Our starting design is a 78-residue minibinder that lays two helices against its target, a GP-PDE domain-containing protein from Actinomycetota.

Here is the target: MTLIYAHRGARLAAPENTEVAFQLAGELGADGIELDVRLTADDVAVIHHDPHLADGREVHAIDLRALPHSIPTLHSGLDACGSLTVNIELKNSRYDPAYDSDLAVVHRVIDELDTRTDDPSRWLVSSFDLETLNEFHRLRPEIPTAFLTSRKPEPGLSLVVEHAHSAWHPRWEDLTPELLLTAHDLGIRVNVWTCNEPDDLERLINWGVDAVITDAPDVARSVRDRLR

And here is the starting binder: MSLLEQLKRAAFQLDMLIEALDELKDEIKSAMRKASGGGSKEVEELIEQLEEKFEKVLDWIEDIKEVIEKAIEKLENE

The predicted pose of the binder on its target:
């Protein structure tokens, strides 16, 4: 059965990547939550998609206490997710001026997850940055990892195989039934992003994708329930 | 700022641009569907044309980024 992840929480009902958005996700029928993690200047994992705030200040250059109150720490954000599955995206781009070659975001996420008693499969750690994802997988192989790709699906799937990651997260537009079958034959889960339209959701669920990451978890739930 | 640092900054800015354009594409598609109330054949045809044009632009930006990435790799290996 295809899982439904709320993209940055229930972002159509509340501001994205906030505790309220995470709390609403389950009420709207999501099975899990996708969220984005960055580090502050004082080395704290916080939940925010862009490298900067709306005012232009860079998250990596601001201590936690100086951030807007609406930006959760990873700790408080995971609490707000309740018992839902969480896809944690590590934001650490090789070309970002803030790129951390020590991969501190990996360690801060591990530090937080180590404080929790949940089964490792409750977490799914993803990244566009292969080096960051590989390091997480090396340090915590029991936690599933997923390689995010934007465009060029076949090289992306090959890297998942080469580096033994658990899942592949292509754009929904890049997925074909043939690629899905190939991934599944290799034991690789396929979770597509960001799929919002009912007809596209229906098609992908019928193909048997392992999850959809969506801005509209209520729509995705309605489509999935209709197909049961 | 060194040449290598300038090229890395450019690659990062292109990554951000690709993501922003992809999101803008989806926002426009959503707005067009809401404005028509859904189910309009003419609107869906326009959305298809929009998607095609965005995909071409995104492909070109990706190609530019790949050239820059190759230049970065050469400088790092020297």
């Amino acid at each position: 059965m295809t899982l439904i992840y709320a993209h940055r929480g229930a972002r159509l009902a509340a501001p994205e990547n906030t505790e309220v958005a995470f709390q609403l996700a389950g009420e709207l029928g999501a099975d899990g939550i996708e969220l984005d993690v960055r580090l502050t200047a004082d080395d704290v994992a916080v939940i925010h998609h862009d490298p900067h705030l709306a005012d232009g200040r860079e998250v990596h250059a601001i201590d936690l206490r100086a951030l807007p109150h609406s930006i959760p720490t990873l700790h408080s954000g995971l609490d707000a997710c309740g018992s839902l599955t969480v896809n944690i995206e590590l934001k650490n781009s090789r070309y970002d001026p803030a790129y951390d070659s020590d991969l501190a975001v990996v360690h801060r996420v591990i530090d937080e997850l180590d404080t929790r008693t949940d089964d490792p499969s409750r977490w799914l750690v993803s990244s566009f940055d292969l080096e960051t994802l590989n390091e997480f997988h090396r340090l915590r192989p029991e936690i599933p990892t997923a390689f995010l790709t934007s465009r060029k699906p076949e090289p992306g799937l090959s890297l998942v195989v080469e580096h033994a990651h658990s899942a592949w997260h292509p754009r929904w537009e890049d997925l074909t039934p043939e690629l899905l079958l190939t991934a599944h034959d290799l034991g690789i889960r396929v979770n597509v992003w960001t799929c919002n339209e009912p007809d596209d959701l229906e098609r992908l669920i019928n193909w048997g994708v392992d999850a959809v990451i969506t801005d509209a978890p209520d729509v995705a739930r309605s489509v999935r329930d209709r197909l049961r | 700022m060194s040449l290598l640092e300038q090229l890395k900054r450019a690659a990062f800015q292109l990554d951000m641009l690709i993501e922003a354009l992809d999101e803008l594409k989806d926002e426009i598609k959503s707005a067009m569907r809401k404005a028509s109330g859904g189910g309009s054949k003419e609107v869906e045809e326009l959305i298809e044309q929009l998607e095609e044009k965005f995909e071409k632009v995104l492909d070109w930006i990706e190609d530019i980024k790949e050239v820059i990435e190759k230049a970065i790799e050469k400088l790092e290996n020297e």

Every complex we discuss is a computed model, and every binding outcome is a prediction rather than a measurement.

At one end of the interface, the binder's K8, A11, F12, E69 and I72 gather around target Y95. Further along, the binder's acidic D22, E23, E55 and D59 pair with a set of target arginines, R8, R151 and R171. At the far end, binder R33 reaches target E197. This design is our first lead, and each mutant is made from the current lead.

## I64V

The binder with I64V is predicted to roughly match the current lead. Neither side chain at this helix 2 position keeps contact with the target. Binder L58 now rests against target R151, to no evident benefit, so we keep isoleucine.

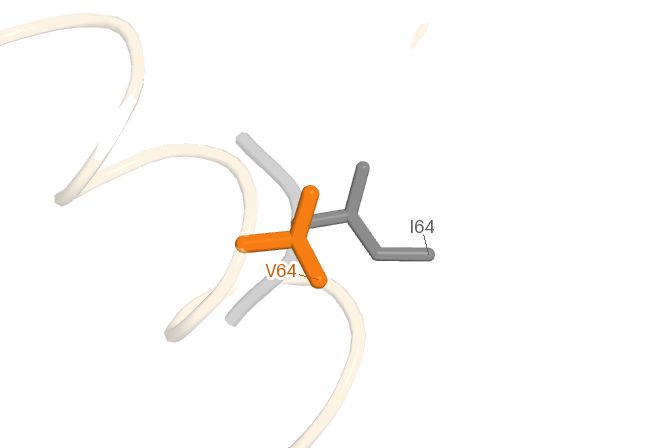
I64V, with the old side chain gray and the new one orange; target residues, otherwise blue, are too distant to appear. Throughout, dashed lines are the polar contacts of just the one model drawn; some don't hold up in repeat predictions, and the text doesn't count them.

## E62F+I72V

Next comes E62F+I72V, which binds more strongly than the current lead in the model. On helix 2, E62 only grazes target K152, whereas phenylalanine lies against both R151 and K152. Those basic side chains have long hydrocarbon stems, a plausible bed for an aromatic ring. Binder V72 keeps the contact with target Y95, and binder R9 picks up target P97. We can't divide the credit, and both changes go forward.

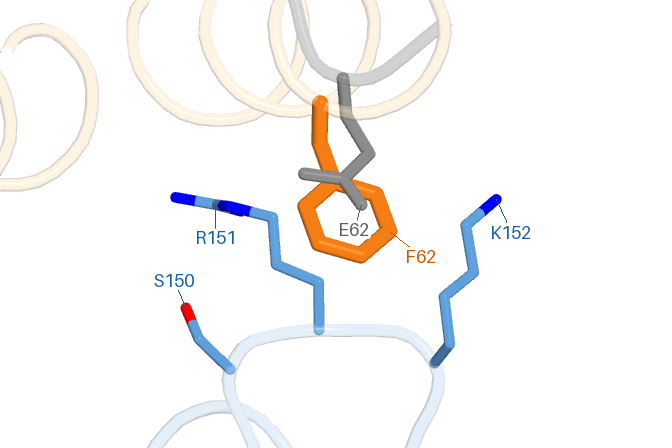
E62F beside target S150, R151 and K152.

## E55L+E76Q

Relative to the current lead, E55L+E76Q gives a far poorer predicted binder. Both changes remove acids from helix 2. E55 forms salt bridges with target R151 and R171, while leucine merely brushes R171. E76 pairs with target R94, while glutamine holds nothing. A new bridge from binder D63 to target R151 apparently can't repay these losses.

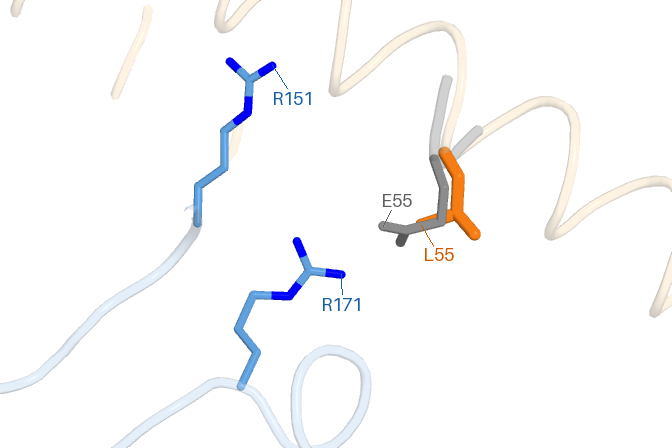
E55L with target R151 and R171.

## F12E

If we introduce F12E, the target is expected to find the binder a much looser partner. On helix 1, F12 nestles among the target's loop residues P51, S93, Y95, D96 and P97. Glutamate keeps only the packing against P97 and puts a negative charge near D96. Binder R9, M16 and E19 lose contacts too. Lost packing and repulsion probably both contribute.

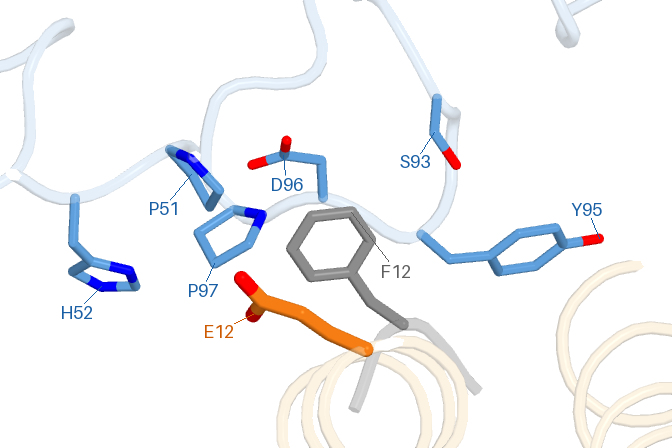
F12E among target P51, H52, S93, Y95, D96 and P97.

## E66N+E73I

The mutant with E66N+E73I is predicted to underperform the current lead. Both sites are on helix 2, at the interface's fringe. Position 66 loses a faint touch on target K152, and position 73 skims target R94 and Y95 either way. These contacts don't explain the drop.

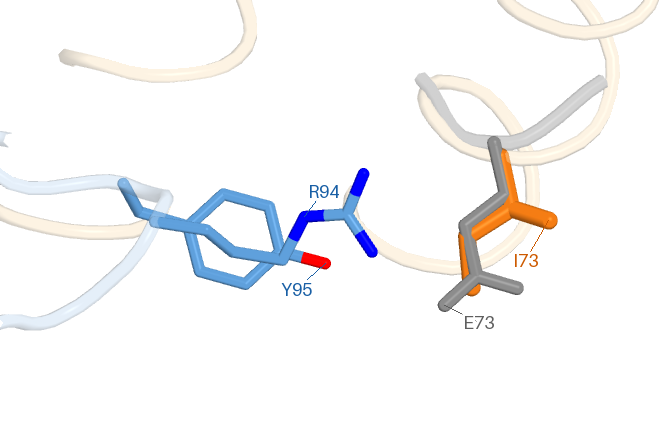
E73I near target R94 and Y95.

## E23H+F62R

Now take E23H+F62R, whose computed binding is far weaker than the current lead's. On helix 1, histidine gives up E23's salt bridge to target R8 and only grazes target R11. On helix 2, arginine still leans on target R151, but loses K152 and brings positive charge near R171. Binder D22 also loses its bridge to that arginine. Together, the changes seem ill suited to such basic surroundings.

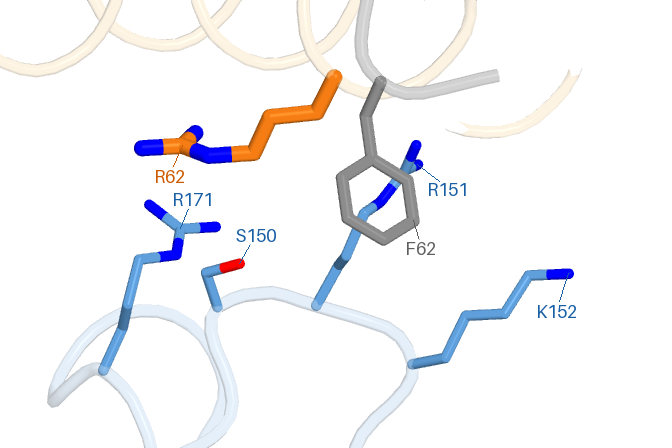
F62R with target S150, R151, K152 and R171.

## Q49E

Compared with the current lead, Q49E makes an about equivalent binder in the model. This helix 2 position has no lasting target contact before or after, so the added charge has no partner there. The lead stays.

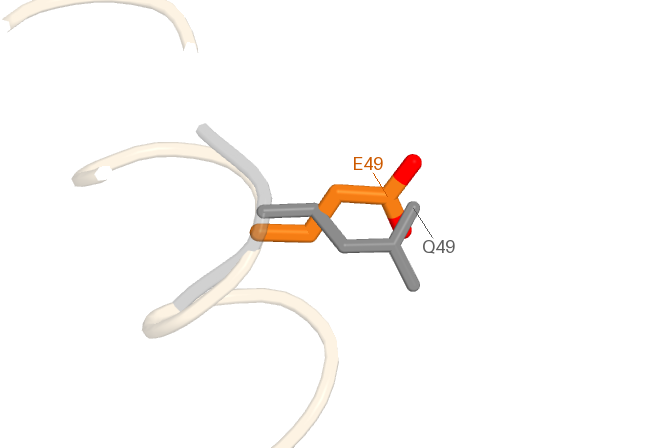
Q49E, with no target residue near enough to draw.

## K8M

Put in K8M, and the target is expected to find an essentially unchanged partner. On helix 1, methionine lies against target Y95 just as lysine does, suggesting that this contact depends on the side chain's stem more than its charge. We don't carry it forward.

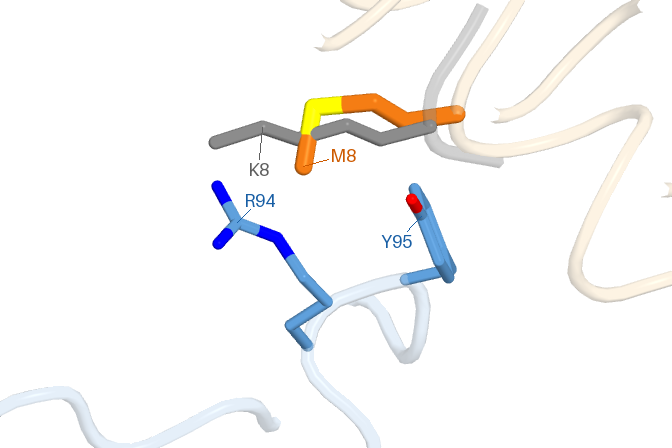
K8M beside target R94 and Y95.

## E73D

The binder with E73D about matches the current lead in predicted binding. On helix 2, the shorter acid turns glancing contacts into a salt bridge with target R94 and a hydrogen bond to target Y95. Polar contacts compete with water, which may be why these bring no clear gain. E73 stays.

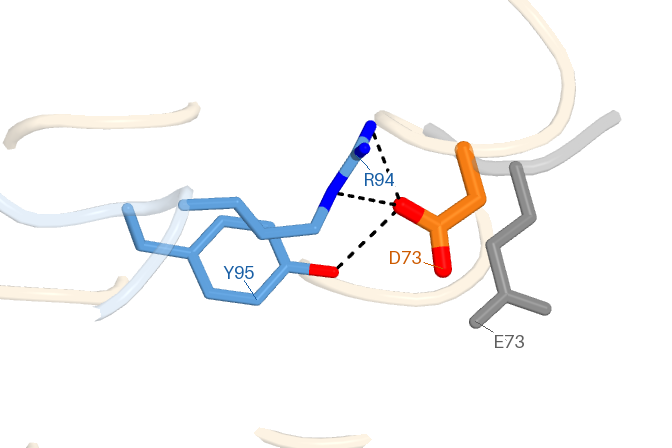
E73D with target R94 and Y95.

## D22N+E73K

We turn to D22N+E73K, predicted to bind more weakly than the current lead. On helix 1, D22 bridges to target R151 and R171, whereas asparagine offers just a hydrogen bond to R171. On helix 2, K73 sets a positive charge beside target R94. Both changes plausibly worsen the charge match, and either could be responsible.

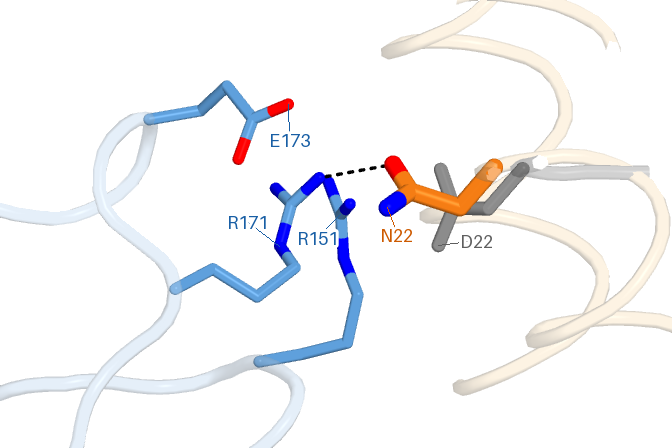
D22N near target R151, R171 and E173.

## F12N+E66Y

Against the current lead, F12N+E66Y yields a poorer binder in the model. Small, polar asparagine retains only target Y95 from F12's broad footprint, and binder R9 and M16 again let go of the target's prolines. Tyrosine at binder position 66 finds no stable partner. Alongside F12E, this suggests that the ring at position 12 matters, though E66Y may share the cost.

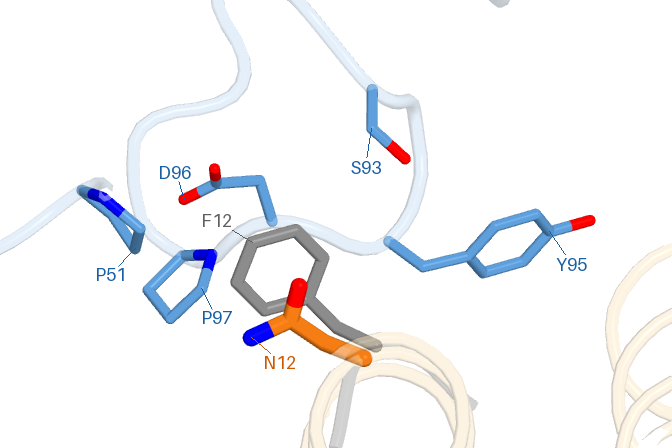
F12N among target P51, S93, Y95, D96 and P97.

## I47K

With I47K built in, the target is expected to find the binder a tighter partner. Isoleucine here on helix 2 has no regular target contact, but lysine forms a salt bridge with target E197. On helix 1, binder K29 now engages target E197 and D200, and binder R33 meets target P198. A long, positive side chain seems to suit this acidic patch, and I47K joins the lead.

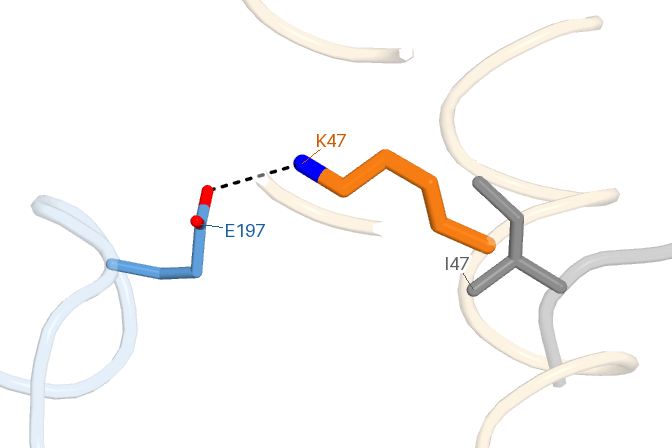
I47K beside target E197.

## L58M+W60K

The mutant carrying L58M+W60K is computed to be about level with the current lead. On helix 2, position 58 loses a light touch on target R151, and position 60 engages the target in neither form. Nearby, binder F62 trades target K152 for S150, with no apparent net effect. Neither change is kept.

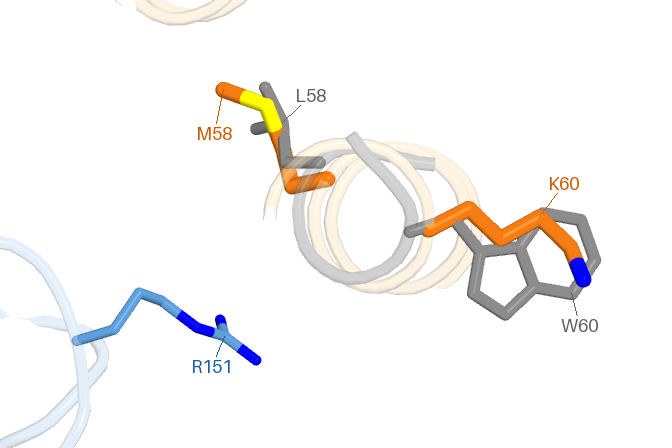
L58M+W60K with target R151.

## K8F+E51Q

Consider K8F+E51Q, predicted to bind more strongly than the current lead. On helix 1, phenylalanine extends position 8's packing from target Y95 to R94 as well. On helix 2, glutamine stays against target W172 and replaces an acid-to-acid encounter with target E173 by a hydrogen bond. Broader packing and relieved repulsion could each help, even though binder K29 loses its bridge to target D200. Both changes enter the lead.

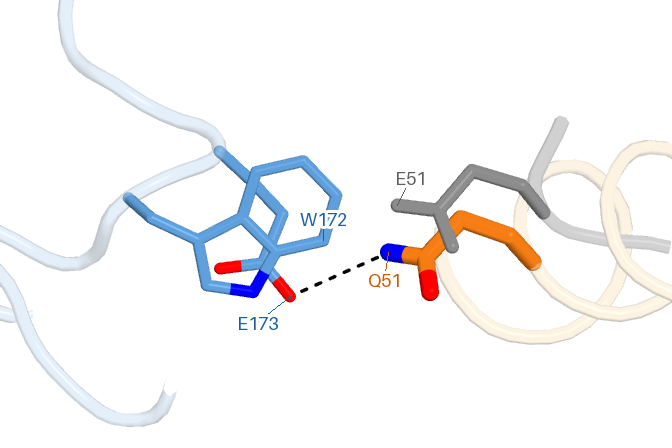
E51Q beside target W172 and E173.

## R33Y+D59S

Relative to the current lead, R33Y+D59S makes a poorer predicted binder. On helix 1, R33 pairs with target E197 and rests on P198; on helix 2, D59 pairs with target R151. Neither replacement holds on to the target, and binder E55 also loses its bridge to R151. Lost charge pairing is the likely cause, at either site or both.

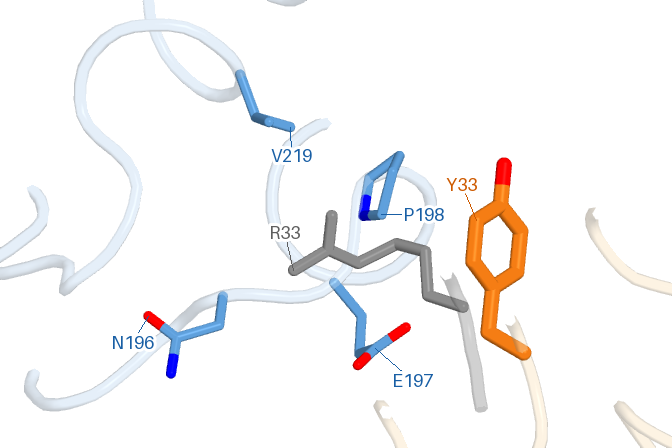
R33Y with target N196, E197, P198 and V219.

## D15S

If we make D15S, the target is expected to find much the same partner. On helix 1, aspartate only skims target S93, and serine makes no lasting contact, so there seems little to lose. The lead is unchanged.

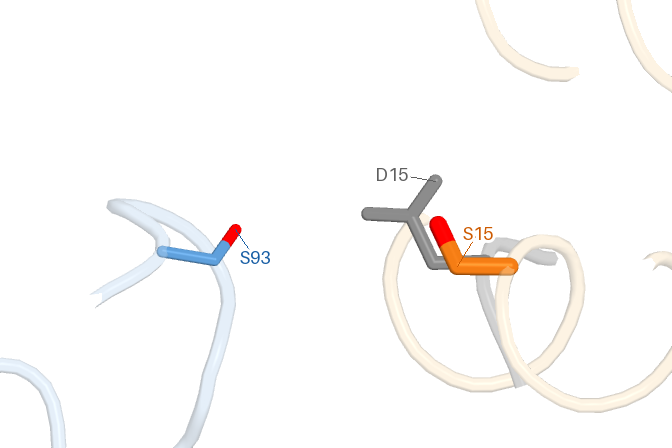
D15S near target S93.

## What the predictions favor

The best design carries K8F+I47K+E51Q+E62F+I72V. Its predicted binding is far better than the starting design's, and its interface is modelled with confidence.

Here is its sequence: MSLLEQLFRAAFQLDMLIEALDELKDEIKSAMRKASGGGSKEVEELKEQLQEKFEKVLDWIFDIKEVIEKAVEKLENE

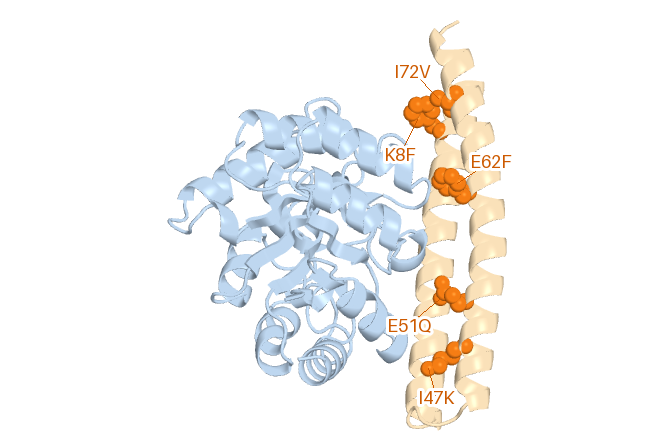
The final complex, with the target pale blue, the binder pale orange and the changed side chains as orange spheres.

So what does this target want? Around its Y95 loop, the predictions favor nonpolar packing, above all from binder F12, with F8, A11 and V72 alongside. Facing its basic residues, they favor keeping acids at binder positions 22, 23, 55, 59 and 76, with an aromatic ring at 62 against target R151 and K152. Near its acidic residues the preference shifts: positive side chains at binder 33 and 47 for target E197, and a neutral hydrogen bonder at 51 for target E173. Most of these preferences come from paired changes, so F12 and K47 have the most direct support.

Changes at binder positions 15, 49, 58, 60 and 64 make little predicted difference. What the models disfavor is a polar or acidic replacement for F12, stripping out established salt bridges, and placing positive charge beside the target's arginines.